# Supplementary Note: Sequential Mutation of a Nanobody Against an ABC-Three Component Systems C-Terminal Domain-Containing Protein

The target is the ABC-three component systems C-terminal domain-containing protein from Acetobacteraceae.

Target sequence: MIGGKDQAGASAGGDIVGRDKRTHISVDLRRNINGQKIDALKERLLAEINNDTQVGEIIDDLQRYNNRRKSYDGIDGLEPKLRAAQRDSEILDAIEQKEMFAKLLTKWTLYASAQEIFAHLLSLAVHEFRMQIQPLLADLDRQTYNDLVTHRIIRPLMDEIGDCPLNMDAMVTMGLYYWLAEQCFVRWHA

Starting nanobody, the first template (both chains are numbered sequentially): DVQLVESGGGVVQPGGSLRLSCVASGYTVSSNVNGWYRQAPGKEREKVAHIFPDGSTSYADSAKGRFTISRDESKNTVYLQMNSLRPEDTAAYYCRAFPPSLFGSYWGQGTLVTVSS

In silico complex, binder last:
């Protein structure tokens, strides 16, 4: 579904006079619609924080990621998965980053809008990995893999999050990616 | 159909410069990840540089400071400007595209760069 045939540069860069100087109105309608949704969630999150409006339940859309998928290869846990993929050099940083994200997730699930934001980010990351990274894995050297994950997953997630109370920097956003691997939603081996 | 055609290779003395061109068809260079790779005789093909849709770039350590990847959207072309060339830069240079589809990546036919002292 996601294609590289969008005309990212088809419209002239910058705003159009009278509304915005940007000419990206037609560049990516799907992304524009998603951006409008997450902006509304960020506004609601600020109100929930200010009013201390907390929730006691985890929404179904987020809970699906807490229900770990079965491992088809019998390999459980982030460290064993990294070893099986010959990614031993990533282990210490990956565990640290995954724990940073897990801690942020636990802290912010007290707010309904934060749960919806996390569910959105998690679903986007899984979708992008399956569509844009997984089919290429056999053909990627490590540097190229790192470039593509950064460009197709991490940076778009950070752009989607933007400036909001969650404060997800690149390390925490990599943690989200490794957390998904631990939950068996991202897989590096066939 | 995606096609990538490299040009600009040749023989140059150490310290010299070359600019490689990769004319793309079947996709828009500004909407995809494009790269340059090289393969010296007897060695594996290695990344030299990538350029991303947002214009940001990534370089192999061996290329940093000497090589510049760029693009010209009006010509649908990706460039590699190589300065301060060394004998170890001698290789076949390949253009590569990573369209955001399920069909893998695409390679050009290569252009030979020889840096001889």
């Amino acid at each position: 579904m996601i294609g590289g045939k969008d005309q990212a540069g088809a419209s002239a860069g910058g705003d159009i006079v009278g509304r915005d100087k940007r000419t990206h109105i037609s560049v990516d309608l799907r992304r524009n619609i998603n951006g409008q949704k997450i902006d509304a969630l960020k506004e609601r999150l600020l109100a929930e924080i200010n009013n201390d409006t907390q929730v006691g339940e985890i929404i179904d859309d987020l809970q699906r990621y807490n229900n770990r998928r079965k491992s088809y290869d019998g390999i459980d846990g982030l460290e064993p998965k990294l070893r099986a993929a010959q990614r031993d050099s990533e282990i210490l940083d990956a565990i640290e980053q995954k724990e940073m994200f897990a801690k942020l997730l636990t802290k912010w699930t007290l707010y309904a809008s934060a749960q919806e934001i996390f569910a959105h980010l998690l679903s986007l990351a899984v979708h992008e990995f399956r569509m844009q990274i997984q089919p290429l894995l056999a053909d990627l050297d490590r540097q190229t893999y790192n470039d593509l994950v950064t460009h197709r997953i991490i940076r778009p997630l950070m752009d989607e999050i933007g400036d909001c109370p969650l404060n997800m920097d690149a390390m925490v956003t990599m943690g989200l990616y490794y957390w998904l691997a631990e939950q068996c939603f991202v897989r590096w081996h066939a | 159909d995606v096609q990538l055609v490299e040009s600009g290779g040749g023989v140059v003395q150490p310290g010299g410069s070359l600019r490689l061109s990769c004319v793309a068809s079947g996709y828009t260079v500004s909407s995809n990840v494009n790269g340059w790779y090289r393969q010296a005789p007897g060695k594996e093909r290695e990344k030299v540089a990538h350029i991303f849709p947002d214009g940001s770039t990534s370089y192999a350590d061996s290329a940093k400071g000497r090589f510049t990847i760029s693009r010209d959207e009006s010509k649908n072309t990706v460039y590699l400007q190589m300065n301060s060339l060394r004998p170890e830069d001698t290789a076949a240079y390949y253009c590569r595209a990573f369209p955001p589809s399920l069909f893998g990546s695409y390679w050009g036919q290569g252009t030979l760069v020889t840096v001889s002292s």

All structures and all statements about binding here are computed predictions, and no experiment stands behind them.

## Trial 1: Phe52→Leu + Pro100→Met

In the template, Phe52 in CDR2 lies against Asp147 and His151 of the target, while Pro100 in CDR3 makes a backbone hydrogen bond to the target's Gln132. Once Phe52→Leu + Pro100→Met is in the sequence, affinity is predicted to be lower. Neither new side chain settles into a reliable modelled position. One plausible reason is that Leu52 lacks the aromatic ring that Phe52 offers His151, but the two mutations are not separated. The template is unchanged.

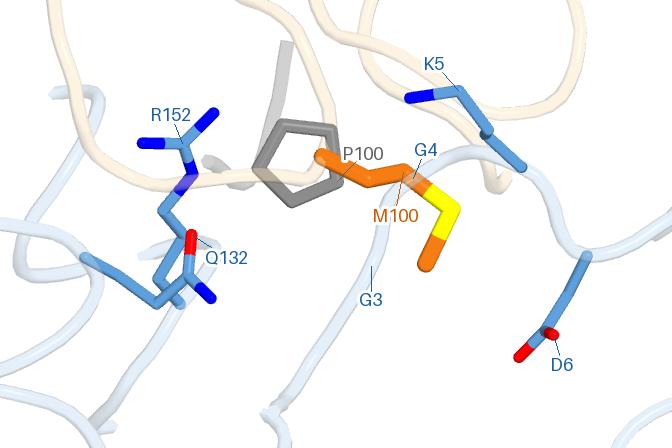
Close-up of Pro100→Met with target residues including Gln132 and Arg152; the old side chain is gray, the new one orange and the target blue. Throughout, dashed lines are the polar contacts of just the one model drawn; some don't hold up in repeat predictions, and the text doesn't count them.

## Trial 2: Ser31→Leu + Ser101→Phe

Ser31 in CDR1 has no steady contact with the target, and Ser101 in CDR3 only grazes the target's Met131 and Gln132. The interaction made by the Ser31→Leu + Ser101→Phe variant is predicted to lose strength against the template. The model places neither replacement with confidence. Both swap a small polar side chain for a bulky hydrophobic one, which may be hard to accommodate here. The template stays as it is.

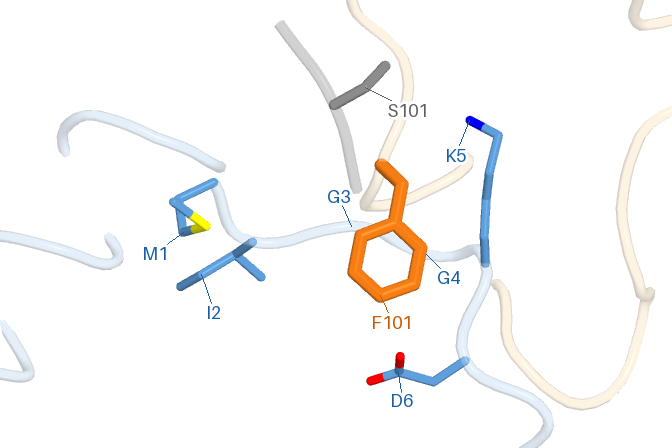
Close-up of Ser101→Phe with target residues Met1 to Asp6.

## Trial 3: Phe98→Leu

Phe98 in CDR3 rests on the target's Leu136, Thr144 and Leu148, and its backbone hydrogen-bonds to Arg152. Following Phe98→Leu, this binder is predicted to bind the target more strongly. The pose shifts: Leu98 makes only light contact with target residues Leu136, Leu140 and Thr144, binder Pro99 gains contact with Leu136, and binder Val33 loses Leu148. The contacts at position 98 become thinner, so they do not explain the gain; the smaller side chain may simply let the loop settle differently. Leu98 is carried forward.

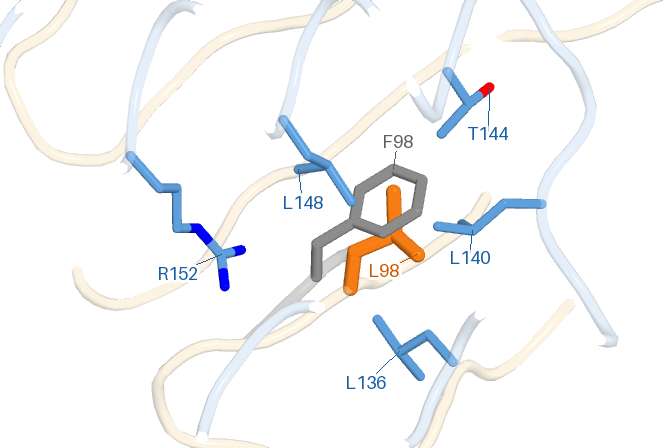
Close-up of Phe98→Leu with target residues Leu136, Leu140, Thr144, Leu148 and Arg152.

## Trial 4: Phe52→Tyr

Phe52 still lies against the target's Asp147 and His151. By prediction, Phe52→Tyr renders the binder far less potent at binding the target. No trustworthy placement emerges for Tyr52. Tyr differs from Phe by a single hydroxyl, so this added polar group is probably poorly accommodated in the present template. Phe52 remains.

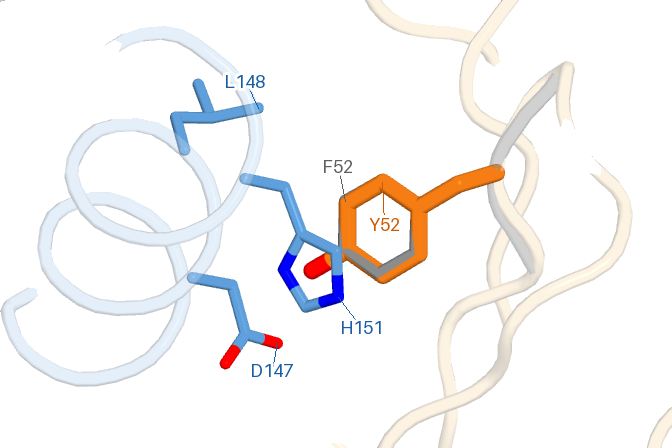
Close-up of Phe52→Tyr with target residues Asp147, Leu148 and His151.

## Trial 5: Arg96→His + Pro100→His + Gly104→Leu

All three positions are in CDR3. The Arg96 side chain hydrogen-bonds to the backbone of the target's Asp139, Pro100 now sits against Arg152, and Gly104 lightly meets Leu136. Once Arg96→His + Pro100→His + Gly104→Leu is in the sequence, affinity is predicted to be much lower. None of the three new side chains is confidently positioned. His is shorter than Arg and carries less positive charge, which may weaken the hold near Asp139, though any of the three could be responsible. The template is kept.

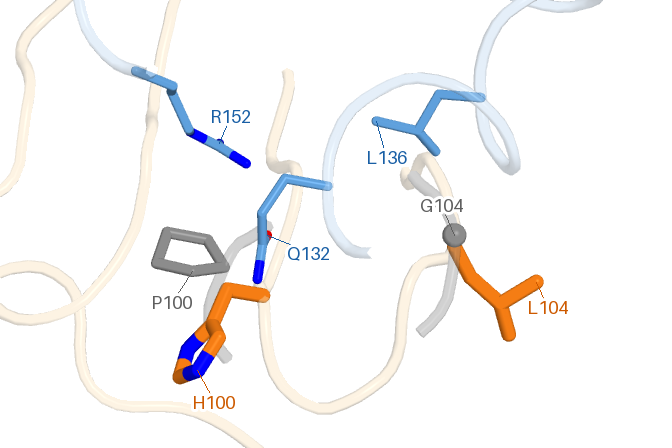
Close-up of Pro100→His and Gly104→Leu with target residues Gln132, Leu136 and Arg152.

## Trial 6: Leu98→Tyr + Pro99→Leu + Pro100→Ser

Leu98 makes light contact with the target's Leu136, Leu140 and Thr144. Pro99 rests on Leu136 and makes a backbone hydrogen bond to Arg152, which Pro100 also touches. The interaction made by the Leu98→Tyr + Pro99→Leu + Pro100→Ser variant is predicted to keep roughly the strength of the template. In a shifted pose, Tyr98 contacts the same three residues more fully and Ser100 hydrogen-bonds to Gln132, while Leu99 keeps only a slight touch on Leu136. Gains and losses plausibly offset each other. None of the three is carried forward.

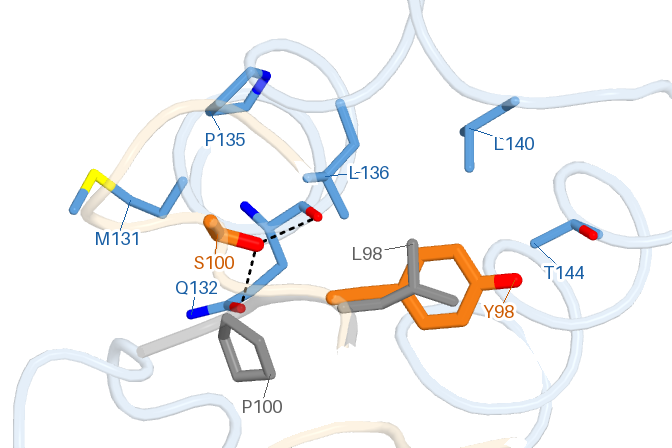
Close-up of Leu98→Tyr and Pro100→Ser with target residues Met131, Gln132, Pro135, Leu136, Leu140 and Thr144.

## Trial 7: Phe52→Tyr + Gly104→Ala

Phe52 lies against the target's Asp147 and His151, and Gly104 grazes Leu136. Following Phe52→Tyr + Gly104→Ala, this binder is predicted to bind the target far more weakly. Again, neither new side chain finds a dependable position. Tyr52 alone has the same predicted effect in this template, so the pair reveals little about Ala104. The template does not change.

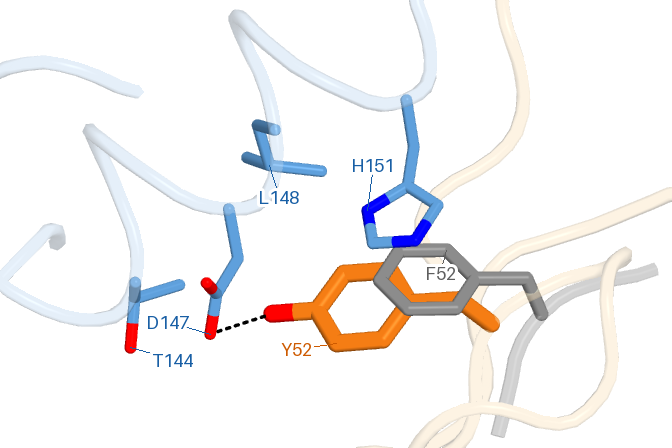
Close-up of Phe52→Tyr with target residues Thr144, Asp147, Leu148 and His151.

## Trial 8: His50→Ile + Ser58→Ala + Pro100→Phe

His50 and Ser58, both in CDR2, hydrogen-bond to the target's Asp147; His50 also lies against Thr144. Pro100 touches Arg152. By prediction, His50→Ile + Ser58→Ala + Pro100→Phe renders the binder far less potent at binding the target. The model is unsure where all three replacements sit. Ile and Ala have no polar side-chain group to hydrogen-bond with Asp147, a likely contributor, although Phe100 cannot be excluded. The template stands.

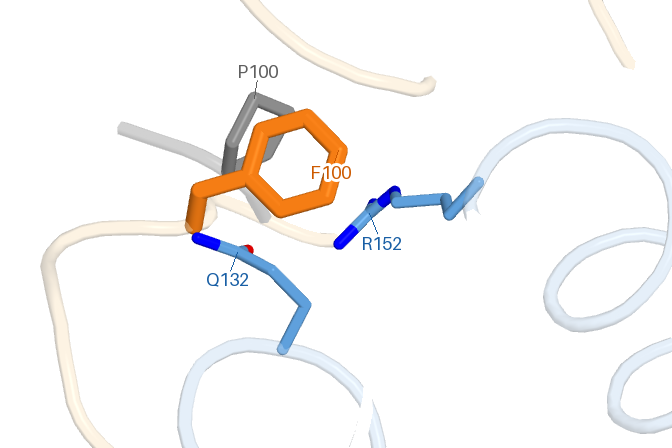
Close-up of Pro100→Phe with target residues Gln132 and Arg152.

## Trial 9: Ser31→Asn + Phe52→Tyr + Pro99→Ile

Ser31 has no steady target contact, Phe52 lies against the target's Asp147 and His151, and Pro99 contacts Leu136 and hydrogen-bonds through its backbone to Arg152. Once Ser31→Asn + Phe52→Tyr + Pro99→Ile is in the sequence, affinity is predicted to be much higher. The pose shifts. Tyr52 hydrogen-bonds to both the side chain and the backbone of Asp147 and touches Leu148, His151 and Arg152. Binder Val33 regains Leu148, and binder Lys47 reaches Gln143 and Asp147. Asn31 has no steady contact and Ile99 only a slight one. Tyr52 fails without these partners, so the benefit seems to depend on the combination. All three mutations enter the template.

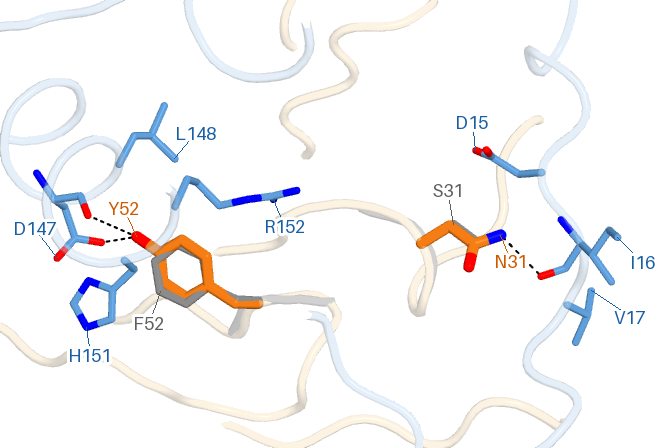
Close-up of Ser31→Asn and Phe52→Tyr with target residues Asp15 to Val17, Asp147, Leu148, His151 and Arg152.

## Trial 10: His50→Asn + Asp54→Leu + Ser56→Gln

These are all CDR2 positions. His50 contacts and hydrogen-bonds to the target's Asp147, Asp54 grazes Thr23, and Ser56 grazes His151. The interaction made by the His50→Asn + Asp54→Leu + Ser56→Gln variant is predicted to lose much of its strength against the template. The modelled pose is a different one, in which none of the new residues holds a steady contact. Losing His50's hold on Asp147 may matter most, but the trial does not isolate it. The template is retained.

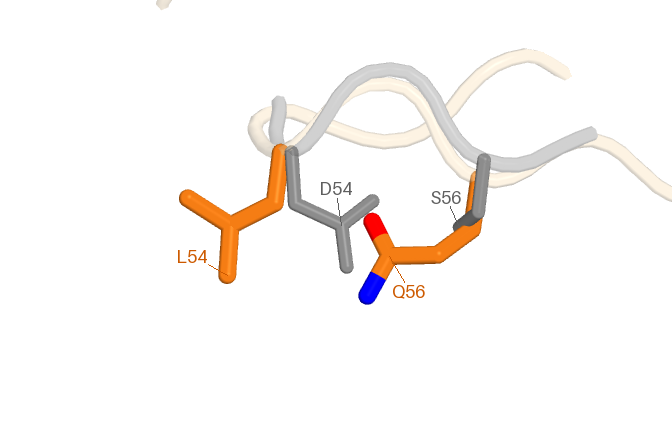
Close-up of Asp54→Leu and Ser56→Gln; no target residue is near enough to be drawn.

## Trial 11: Asn32→His + Tyr52→Glu

Asn32 in CDR1 has no steady contact, whereas Tyr52 hydrogen-bonds to the target's Asp147 and touches Leu148, His151 and Arg152. Following Asn32→His + Tyr52→Glu, this binder is predicted to bind the target far more weakly. Neither replacement is placed reliably. Glu52 would bring negative charge towards the negative Asp147, so repulsion is a reasonable inference. The template keeps Asn32 and Tyr52.

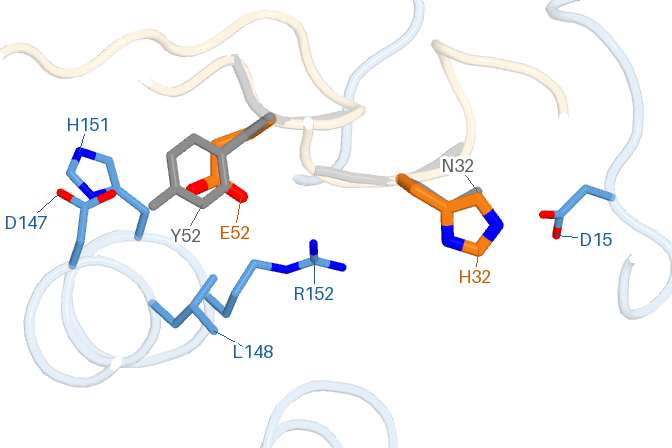
Close-up of Asn32→His and Tyr52→Glu with target residues Asp15, Asp147, Leu148, His151 and Arg152.

## Trial 12: Ser58→Pro + Pro100→Leu + Tyr106→Phe

Ser58 hydrogen-bonds to the target's Asp147, Pro100 now rests on Gln132, Pro135 and Leu136, and Tyr106 in CDR3 has no steady contact. By prediction, Ser58→Pro + Pro100→Leu + Tyr106→Phe renders the binder far less potent at binding the target. No new side chain is positioned with confidence. Pro58 lacks the hydroxyl of Ser, so the link to Asp147 is probably lost; the other two changes may also contribute. The template is unaltered.

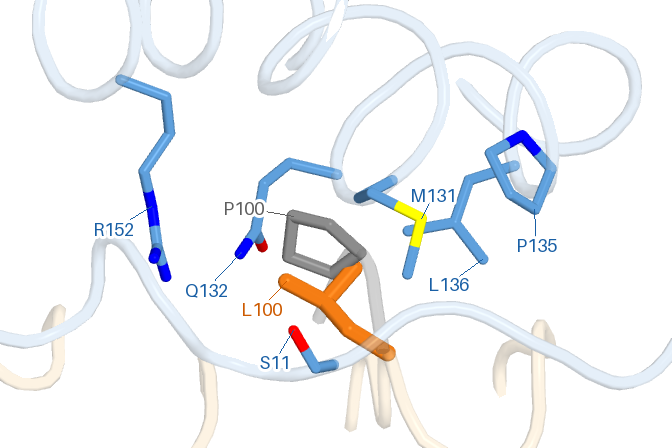
Close-up of Pro100→Leu with target residues Ser11, Met131, Gln132, Pro135, Leu136 and Arg152.

## Trial 13: Tyr52→Asp + Pro53→Arg

Tyr52 hydrogen-bonds to the target's Asp147 and contacts Leu148, His151 and Arg152; its CDR2 neighbour Pro53 also lies against Arg152. Once Tyr52→Asp + Pro53→Arg is in the sequence, affinity is predicted to be much lower. Both side chains lack a dependable modelled position. Each mutation may set like charges against each other, Asp52 near Asp147 and Arg53 near Arg152. Neither is adopted.

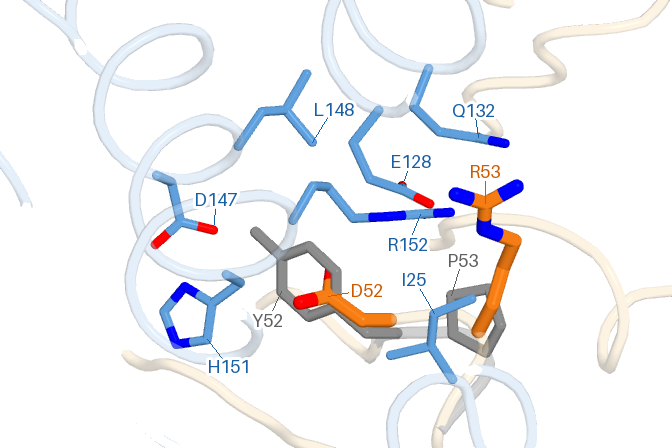
Close-up of Tyr52→Asp and Pro53→Arg with target residues Ile25, Glu128, Gln132, Asp147, Leu148, His151 and Arg152.

## Trial 14: Tyr52→Phe + Phe103→Lys

Tyr52 has the contacts described above, and Phe103 in CDR3 rests on the target's Pro135. The interaction made by the Tyr52→Phe + Phe103→Lys variant is predicted to gain strength over the template. After a shift in pose, Phe52 lies against Asp147, His151 and Arg152 without the hydrogen bonds of Tyr, and Lys103 makes slight contact with Pro135 and Leu136. These contacts do not account for the gain, nor do they show which mutation brings it. Both are carried forward.

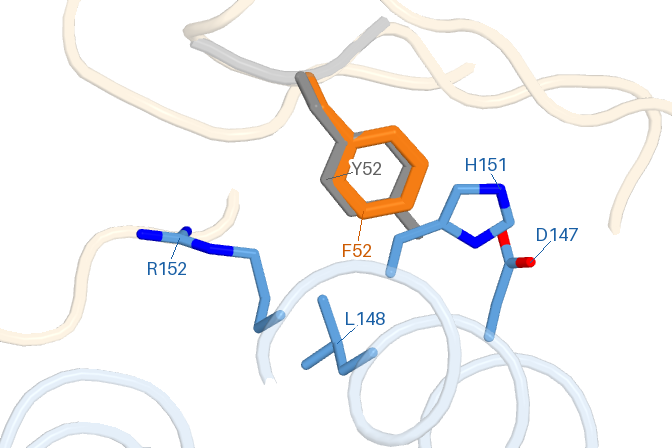
Close-up of Tyr52→Phe with target residues Asp147, Leu148, His151 and Arg152.

## Trial 15: His50→Gln + Phe52→Asn + Ser105→His

His50 hydrogen-bonds to the target's Asp147 and touches Thr144, Phe52 lies against Asp147, His151 and Arg152, and Ser105 in CDR3 hydrogen-bonds to Asp139 through both backbone and side chain. Following His50→Gln + Phe52→Asn + Ser105→His, this binder is predicted to bind the target far more weakly. None of the replacements is reliably placed. Asn52 is small and polar where Phe52 offers an aromatic surface, one likely cause among three candidates. The template holds.

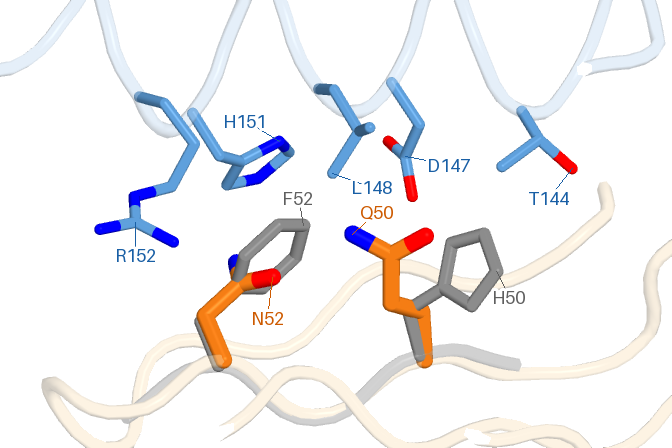
Close-up of His50→Gln and Phe52→Asn with target residues Thr144, Asp147, Leu148, His151 and Arg152.

## Trial 16: Gly104→Ala

Gly104 makes light contact with the target's Pro135, Leu136 and Asp139. By prediction, Gly104→Ala renders the binder neither appreciably more nor less potent at binding the target. Ala104 still grazes Leu136 and Asp139, though binder Arg96 loses its salt bridge with Asp139. The added methyl group is small, which probably explains why it is tolerated. Gly104 stays in the template.

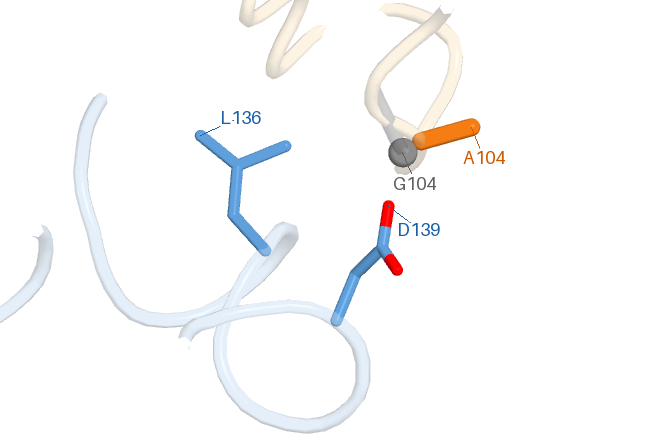
Close-up of Gly104→Ala with target residues Leu136 and Asp139.

## Trial 17: Arg96→Asn

The Arg96 side chain forms salt bridges with the target's Asp139 and Asp141 and hydrogen-bonds to Thr144 and the backbone of Asp139. Once Arg96→Asn is in the sequence, affinity is predicted to be much lower. Asn96 has no steady contact, and the damage spreads: binder Val33 loses Leu148, Lys47 loses its backbone hydrogen bond to Gln143, and Phe52 loses Arg152. Asn is shorter and uncharged, so it cannot replace the salt bridges. Arg96 is retained.

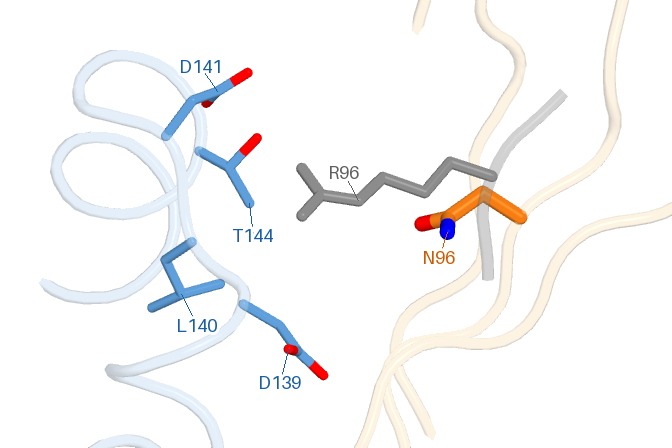
Close-up of Arg96→Asn with target residues Asp139, Leu140, Asp141 and Thr144.

## Final design

The overall best is the variant from trial 14, predicted to bind far more strongly than the starting nanobody. It differs from the start by Ser31→Asn, Phe98→Leu, Pro99→Ile and Phe103→Lys; position 52 is Phe again.

Final sequence: DVQLVESGGGVVQPGGSLRLSCVASGYTVSNNVNGWYRQAPGKEREKVAHIFPDGSTSYADSAKGRFTISRDESKNTVYLQMNSLRPEDTAAYYCRALIPSLKGSYWGQGTLVTVSS

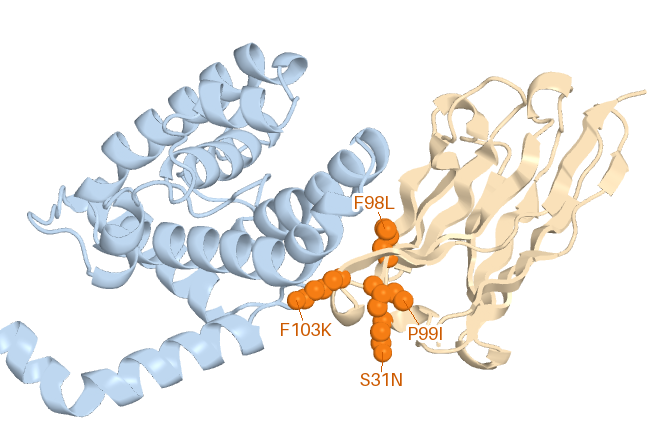
The whole final complex, with the target pale blue, the binder pale orange and the side chains that differ from the start shown as orange spheres.

## What this target wants from a binder

The predictions favor a binder that answers the target's acidic residues. Arg96 faces Asp139 and Asp141, and the clearest single result is the large predicted loss when it becomes Asn: this position wants a long, positively charged side chain. Around Asp147, the predictions favor keeping His50 and Ser58 as polar partners. Every replacement tried at either position accompanies a large predicted loss, though always alongside other mutations. Lys47 also pairs with Asp147 but is never varied.

Position 52 favors an aromatic side chain against His151. Phe serves in the final design, while Tyr works only in the company of other changes. Leu, Asn and the acidic Asp and Glu all appear in weaker variants, and acids are best avoided so close to Asp147.

In CDR3, Leu is favored over Phe at position 98, a result that stands on its own. Gly104 tolerates Ala, whereas the larger Leu appears only in a much weaker combination. Pro100 is best kept: Met, His, Phe and Leu all coincide with losses, and Ser at best with no change. Ser105, which hydrogen-bonds to Asp139, is also worth keeping, though the evidence is one combined trial. Asn31, Ile99 and Lys103 arrive within successful combinations, but their few contacts leave their individual value open.